# Tuning a minibinder against a Vibrio nucleotide binding domain protein

A loop histidine, touched by two different helices of the starting binder, was the landmark of this site. It belonged to the target, a CobQ/CobB/MinD/ParA nucleotide binding domain-containing protein from Vibrio. All structures and binding outcomes here were computed, and none was measured experimentally.

Target sequence: MTIHVALISGKGGSNKSTLCKCLHKTLRQNDINVWGDDNDPQQHFMNYLNKNAIEPNQKDVMIYDTLGAWTSVNRDFIKALQNHQHVIIIPVGESDDGCNDEYLEAIKMLERIKELDGVFNVYVLYSSLHHAAKRPTKDDETFNKLGAKVINTFIPRLNKYKYQKILKDKKLNEVLKEVGVL

Starting binder: MSLEELKKKSKEFLEEIKDDSPELELSDIRIDMVDFFEDIKGDEDLSKEDSKKLWLFIEKKYKEYFLN

The predicted pose of the binder on its target:
């Protein structure tokens, strides 16, 4: 039975794609048959897959690099996840950068998912944070009220993630365990 | 955190890179090491003296783990 893992962000760009690549590599290092799909026009995740992997016949996990635009196509995709074993991960960068753009986009996306009136398994993942002992917790109640669980592990901004130079990475394995994929 | 606890944390950080990221280029390791140090220095509000001691310890471990 396939687990569908959708990474959804209102901002396009390399952080979401970087997480998709890292999660793919980590799942492969756990001998999981994993593939993916990429709905971003830049195709960074699909280009990575085509260069670095072979599509397996049997897929235990499917990873989706999902553009956050609120189109009928994207809404239908998200609605269809209810019919499958799934996880939605919404990545968020640090909220103290003065702009809060990633936080605001995450809130909008959570509100939109909630308005679909479905049963979704939704998580927030703090990523691209400066190296700290603990993730931020000030927004946990807000995320929880919007139907999301906050992953306790965060992914710091490090070149090992940017370049997928990882070998059985402790933080990425813990993220996958926290969301029930491992 | 005490200086000794920060040295331990810094050692663990470099060990994690050594063990979990063996293909990472030395220049990228150095960038991550500097970023880690600056984050700790800011978070812990280290004195100038303690910052210098911590950096010297980190640089010694970097040389030990990656340059030999």
């Amino acid at each position: 039975m396939t687990i569908h893992v959708a990474l959804i962000s209102g901002k396009g760009g390399s952080n979401k794609s970087t997480l998709c690549k890292c999660l793919h590599k980590t799942l492969r290092q756990n001998d999981i048959n994993v593939w993916g799909d990429d709905n971003d026009p830049q195709q960074h995740f699909m280009n990575y897959l085509n260069k670095n992997a072979i599509e397996p016949n049997q897929k235990d996990v499917m990873i989706y690099d999902t553009l956050g635009a609120w189109t009928s196509v994207n809404r239908d995709f998200i609605k269809a996840l209810q019919n499958h074993q799934h996880v939605i991960i919404i990545p968020v960068g640090e909220s103290d950068d003065g702009c809060n753009d990633e936080y605001l986009e995450a809130i909008k996306m959570l509100e939109r998912i909630k308005e679909l009136d479905g049963v979704f398994n939704v998580y927030v993942l703090y990523s691209s944070l400066h190296h700290a002992a603990k993730r931020p917790t000030k927004d946990d109640e807000t995320f929880n009220k919007l139907g999301a669980k906050v992953i306790n592990t965060f992914i710091p901004r490090l070149n090992k993630y940017k370049y997928q130079k990882i070998l059985k990475d402790k933080k990425l394995n813990e993220v996958l365990k926290e969301v029930g994929v491992l | 955190m005490s200086l000794e606890e920060l040295k331990k944390k810094s050692k663990e950080f470099l060990e994690e890179i050594k063990d979990d990221s063996p293909e990472l280029e030395l220049s990228d390791i150095r960038i991550d090491m500097v970023d880690f140090f600056e984050d700790i220095k800011g978070d812990e509000d280290l004195s100038k003296e303690d910052s210098k001691k911590l950096w010297l310890f980190i640089e010694k471990k970097y040389k030990e783990y990656f340059l030999n």

The binder had 68 residues, so any higher number denotes a target residue. The landmark was H131, flanked by H130 and A132. The rest of the site ran from R157 to K171, a lysine-rich stretch of loops and helix. The binder met these regions with helix 1, helix 2 and the loop between them. Each trial applied one or more swaps to the parent, meaning the best design so far, and was judged against it.

## Trial 1: D39Q

D39, on binder helix 2, rested against target H130 and hydrogen-bonded to the backbone of H131. With glutamine there, the design was a poorer predicted binder, and no reliable bound arrangement emerged. Glutamine is longer and uncharged, so the short acid may have suited this histidine loop in both reach and charge.

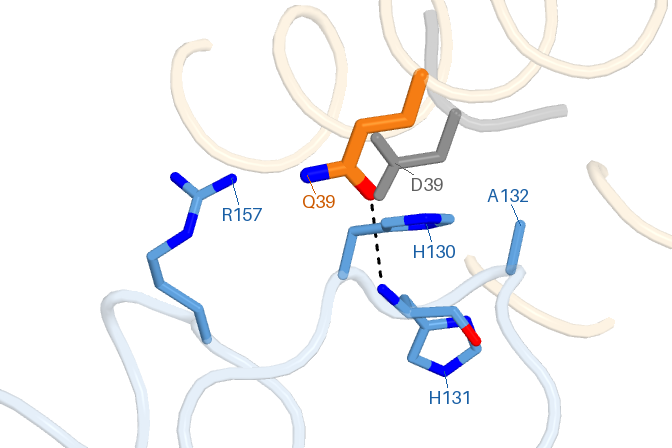
D39Q is shown near target H130, H131, A132 and R157, with the old side chain gray, the new one orange and target residues blue. The close-ups each come from a single predicted structure, whose polar contacts are dashed; the text goes by what most predictions agree on, which may be fewer bonds.

## Trial 2: E23K

E23, in the binder loop, only grazed target K165. Reversing its charge gave a poorer predicted binder whose position on the target was uncertain. So slight a contact explained little, but an added positive charge was plausibly unwelcome beside a surface rich in lysine.

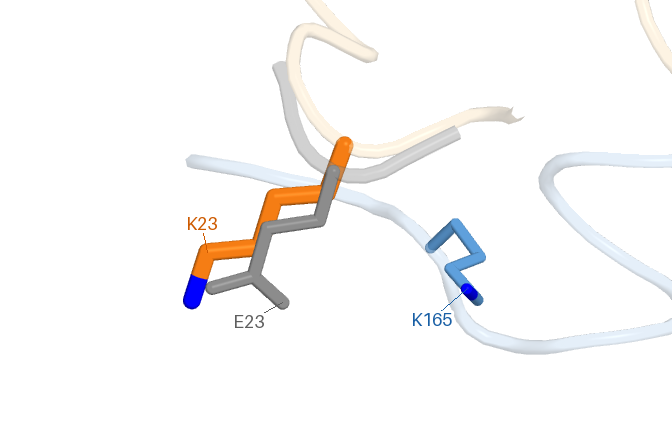
E23K is shown with target K165.

## Trial 3: P22E+L24W+F36Y

In the binder loop, P22 lay against target L167, and L24 against N159, K160 and K165. F36, on helix 2, touched H131. The triple variant was a poorer predicted binder and could not be placed with confidence. Losing proline's rigidity, crowding the leucine's spot or adding a hydroxyl near H131 could each have contributed, and the trial did not separate them.

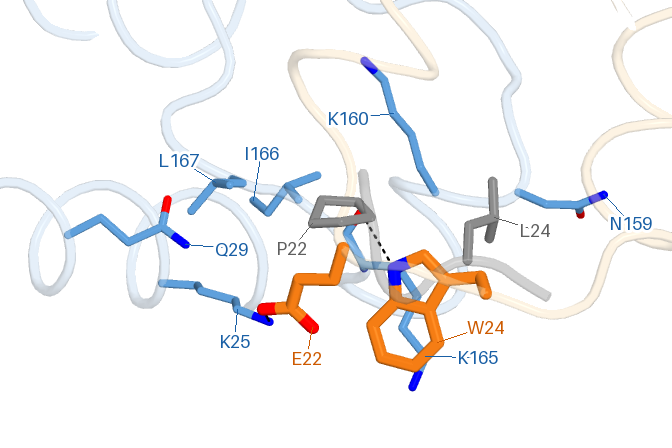
P22E and L24W are shown with target residues including N159, K160, K165, I166 and L167.

## Trial 4: S21A

S21, also in the binder loop, touched target K160 and hydrogen-bonded to the backbone of K165. Removing its hydroxyl made a better predicted binder, which became the parent.

A21 kept the K160 contact without the hydrogen bond. Elsewhere, binder E16 gained a salt bridge with K171, and D28 gained a backbone hydrogen bond to N159. Giving up one bond may have let the binder settle into a position that served its other contacts better.

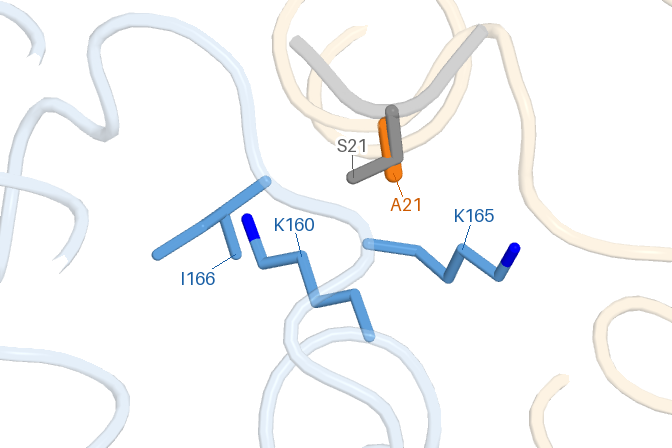
S21A is shown with target K160, K165 and I166.

## Trial 5: A21L

The new A21 sat against target K160. Enlarging it to leucine produced a much poorer predicted binder, with no trustworthy model of the complex. There was probably room for a methyl group but not for a branched side chain. A21 stayed.

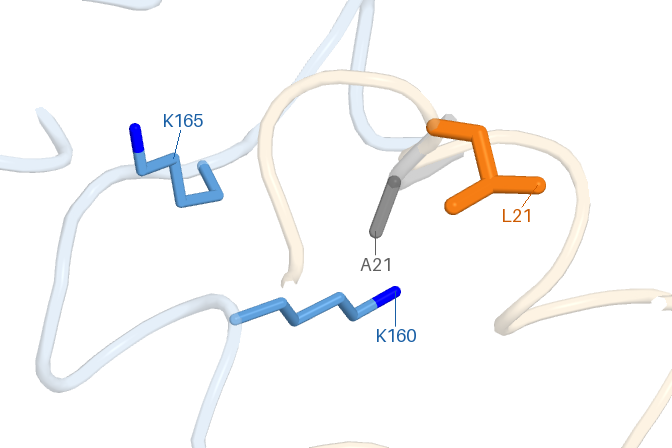
A21L, laid onto the parent's pose, is shown with target K160 and K165.

## Trial 6: I31S

I31, on binder helix 2, barely reached target N159. The serine variant was a better predicted binder and was carried forward. S31 was just as marginal a contact in this model, so the contacts did not explain the gain. A small polar group may simply have been a more suitable neighbour for an asparagine.

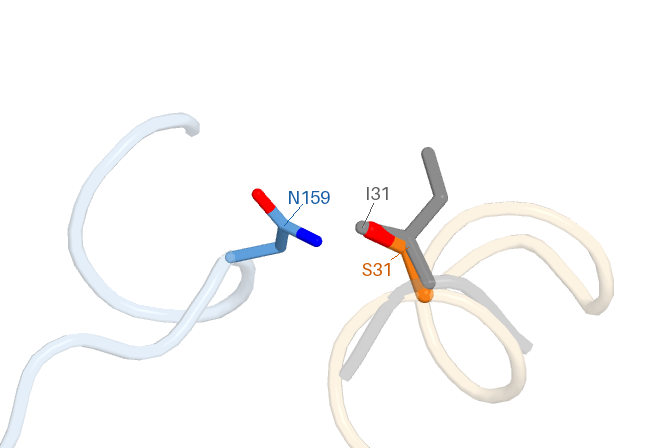
I31S is shown with target N159.

## Trial 7: D39Y

In this parent, binder D39 touched target H130 and H131 and still bonded to the H131 backbone. Tyrosine made the design a poorer predicted binder.

Y39 lay against H130, A132 and A133. Binder D35 gained hydrogen bonds to H130, and F36 reached A132, but D43 lost its bond to H130 and D20 lost its bond to the K170 backbone. The ring seemed to shift the interface without improving it. As with glutamine, a larger neutral residue served less well than aspartate.

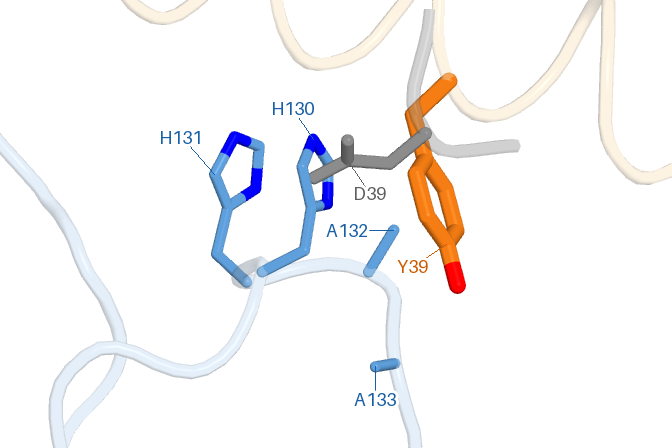
D39Y is shown with target H130, H131, A132 and A133.

## Trial 8: E25K+F36D+D43G

Binder E25, in the loop, brushed target K165. On helix 2, F36 leaned on H131 and D43 hydrogen-bonded to H130. Changing all three yielded a far poorer predicted binder with no dependable placement. The swaps put a lysine near a lysine, replaced an aromatic ring with a charge and introduced helix-weakening glycine. Any of these might have been responsible.

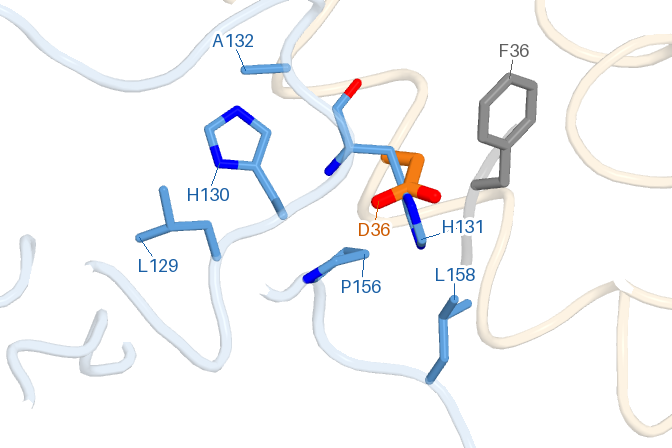
F36D, laid onto the parent's pose, is shown with target residues including H130, H131, A132 and L158.

## Trial 9: D32Y

D32, on binder helix 2, fitted against target L158 and N159 and hydrogen-bonded to both the side chain and backbone of N159. The tyrosine variant was a much poorer predicted binder, and its docking was uncertain. A compact carboxylate can accept hydrogen bonds from neighbouring donors at close range, an arrangement that a bulky ring probably could not reproduce.

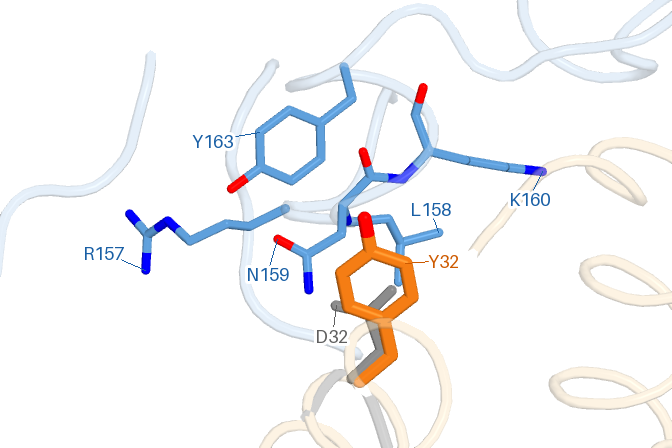
D32Y, laid onto the parent's pose, is shown with target R157, L158, N159, K160 and Y163.

## Trial 10: F13M

F13, on binder helix 1, rested on target H131 and L158. Methionine gave a better predicted binder and joined the parent.

M13 kept both partners, while binder K9 and F36 gained contact with A132. D39 lost its hydrogen bond to the H131 backbone, so that bond was evidently dispensable here. A flexible hydrophobic chain may have let the helices sit closer to the histidine loop than a rigid ring allowed.

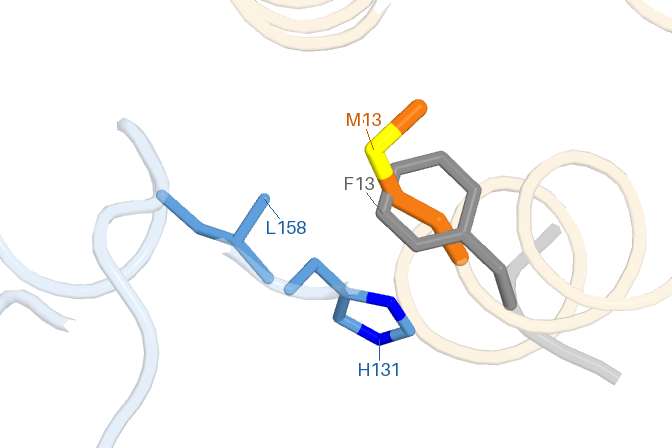
F13M is shown with target H131 and L158.

## Trial 11: I17L+D43Y+E44Y

Neither I17 on binder helix 1 nor D43 and E44 on helix 2 touched the target consistently in this parent. Together, the swaps made a far poorer predicted binder.

Each new residue found a partner: L17 met K160, Y43 met H131 and Y44 met A133. However, binder M13 lost H131 and K9 lost A132. The new contacts may have displaced more useful ones, though no single swap could be blamed.

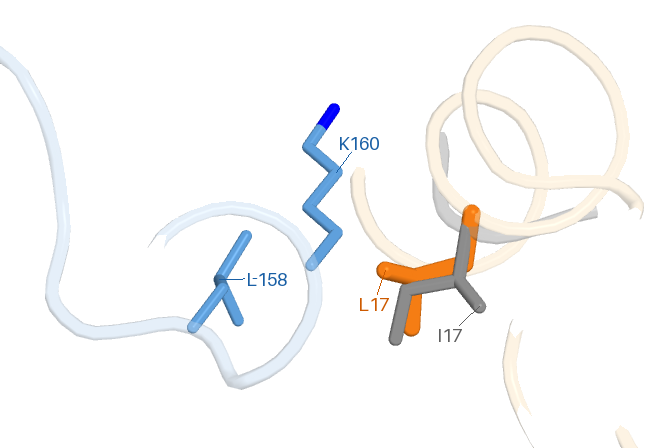
I17L is shown with target L158 and K160.

## Trial 12: D35N

D35, on binder helix 2, made only glancing contact with target H130. The asparagine variant was about as good a predicted binder as the parent, which was retained. N35 had no persistent partner, suggesting that the charge at this peripheral position mattered little.

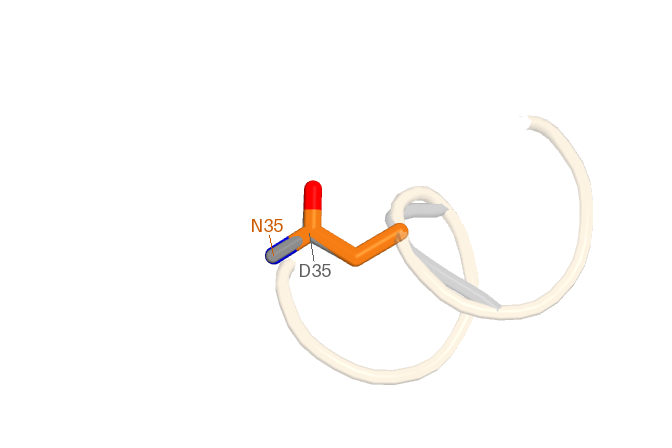
D35N is shown with no target residue close enough to be drawn.

## Trial 13: D35N+F37H+E44Y

All three positions lay on binder helix 2, where D35 skimmed target H130 while F37 and E44 had no lasting target contact. This combination was a better predicted binder, and all three swaps entered the parent.

Only Y44 made a steady contact, lying against H130, so aromatic packing was a plausible source of the gain. It was not isolated, however. D35N had been neutral alone, F37H was never tried separately, and E44Y had also been part of the poorer design in trial 11.

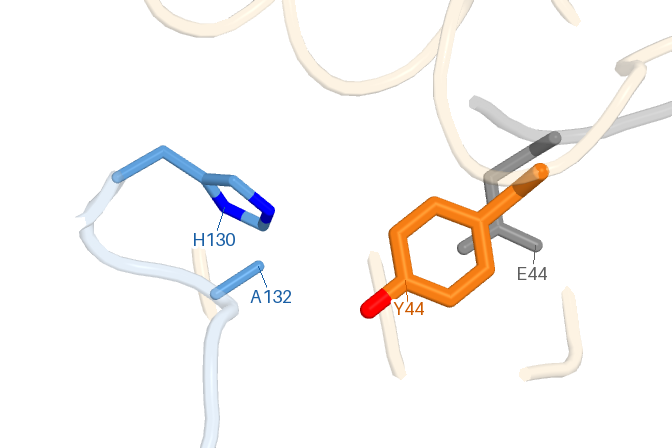
E44Y is shown with target H130 and A132.

## Trial 14: E16Y

E16, on binder helix 1, touched and hydrogen-bonded to target H131 and formed a salt bridge with K171. Tyrosine turned the design into a much poorer predicted binder.

Y16 nonetheless touched H131, L158, K160, D169 and K171, and hydrogen-bonded to Y161, D169 and the K171 backbone. The salt bridge at position 16 was gone, as was the one between binder D20 and K160. Broader contact apparently did not compensate for the lost charge pairing.

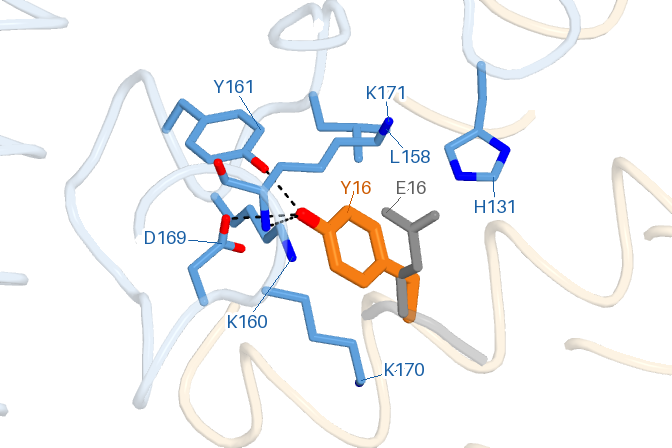
E16Y is shown with target residues including H131, K160, Y161, D169 and K171.

## Trial 15: A21S

Binder A21 still rested on target K160, and this swap restored the original serine. The result was a far poorer predicted binder. S21 kept the K160 contact and recovered its hydrogen bond to the K165 backbone, but binder D20 lost its salt bridge with K170. As in trial 4, the serine's bond seemed to come at the expense of a charge pair elsewhere.

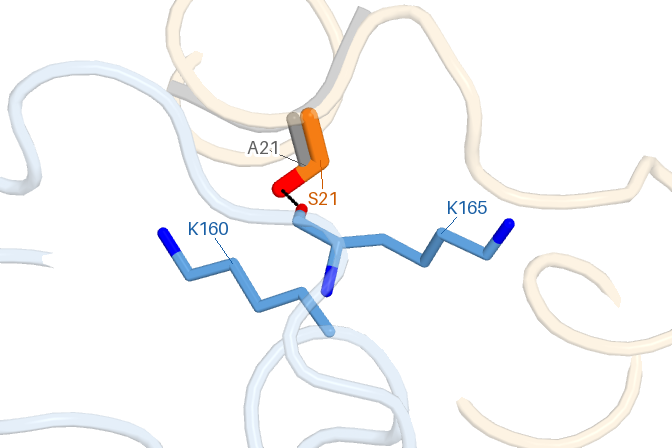
A21S is shown with target K160 and K165.

## Trial 16: D20W

D20, on binder helix 1, formed salt bridges with target K160 and K170 and a backbone-to-backbone hydrogen bond with L167. It also pressed against the like-charged D169. With tryptophan, the design was a much poorer predicted binder.

W20 kept the backbone bond and touched K168, but the salt bridges vanished. Binder E16 traded its packing on H131 for K160 and came near D169, while S31 lost a hydrogen bond it had by then formed with N159. Pairing with the lysines had probably outweighed any repulsion from D169.

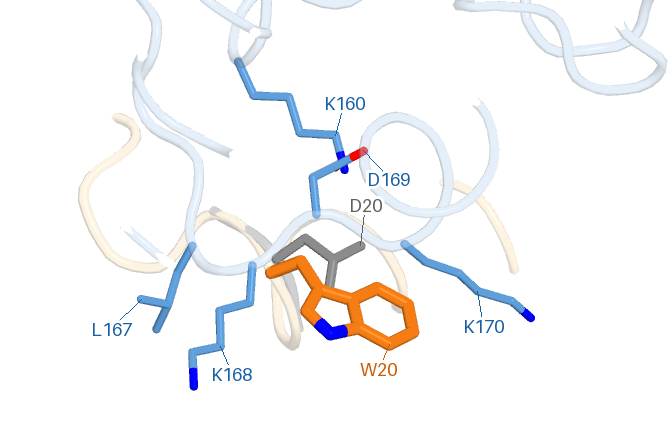
D20W is shown with target K160, L167, K168, D169 and K170.

## The final design

The best design came from trial 13 and carried F13M+S21A+I31S+D35N+F37H+E44Y. It was a far better predicted binder than the start, with a confidently modelled interface.

Final binder: MSLEELKKKSKEMLEEIKDDAPELELSDIRSDMVNFHEDIKGDYDLSKEDSKKLWLFIEKKYKEYFLN

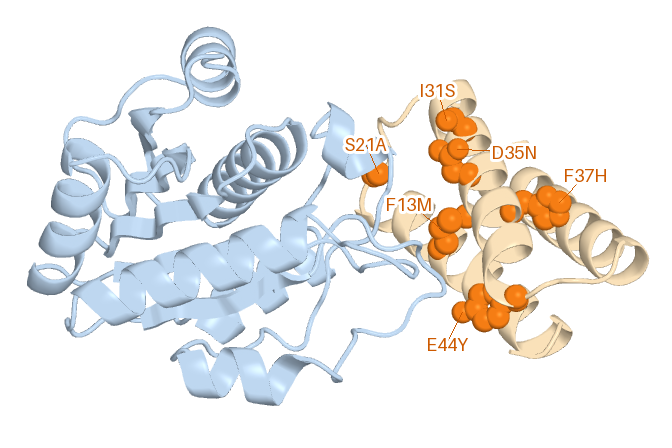
The final complex is shown with the target pale blue, the binder pale orange and the side chains that differ from the start as orange spheres.

## What this target wants

The predictions favored short or acidic side chains at the main polar contacts. Binder E16 paired with target K171, D20 with K160 and K170, and D39 with R157 in the final model. D32 held N159, supported by D28 and a small polar S31. Large aromatics at 16, 20, 32 or 39 all weakened predicted binding, even when they touched more of the target.

Nonpolar contacts appeared to need a close fit. Flexible M13 was favored against H131 and L158, and alanine outperformed both serine and leucine at 21. P22, L24 and F36, along with D43 and Y44 beside H130, completed the main contacts, though none was tested alone.

The predictions argued against adding lysine to the binder loop, adding bulk at 21, or gaining a hydrogen bond at the cost of a salt bridge to the target's lysines.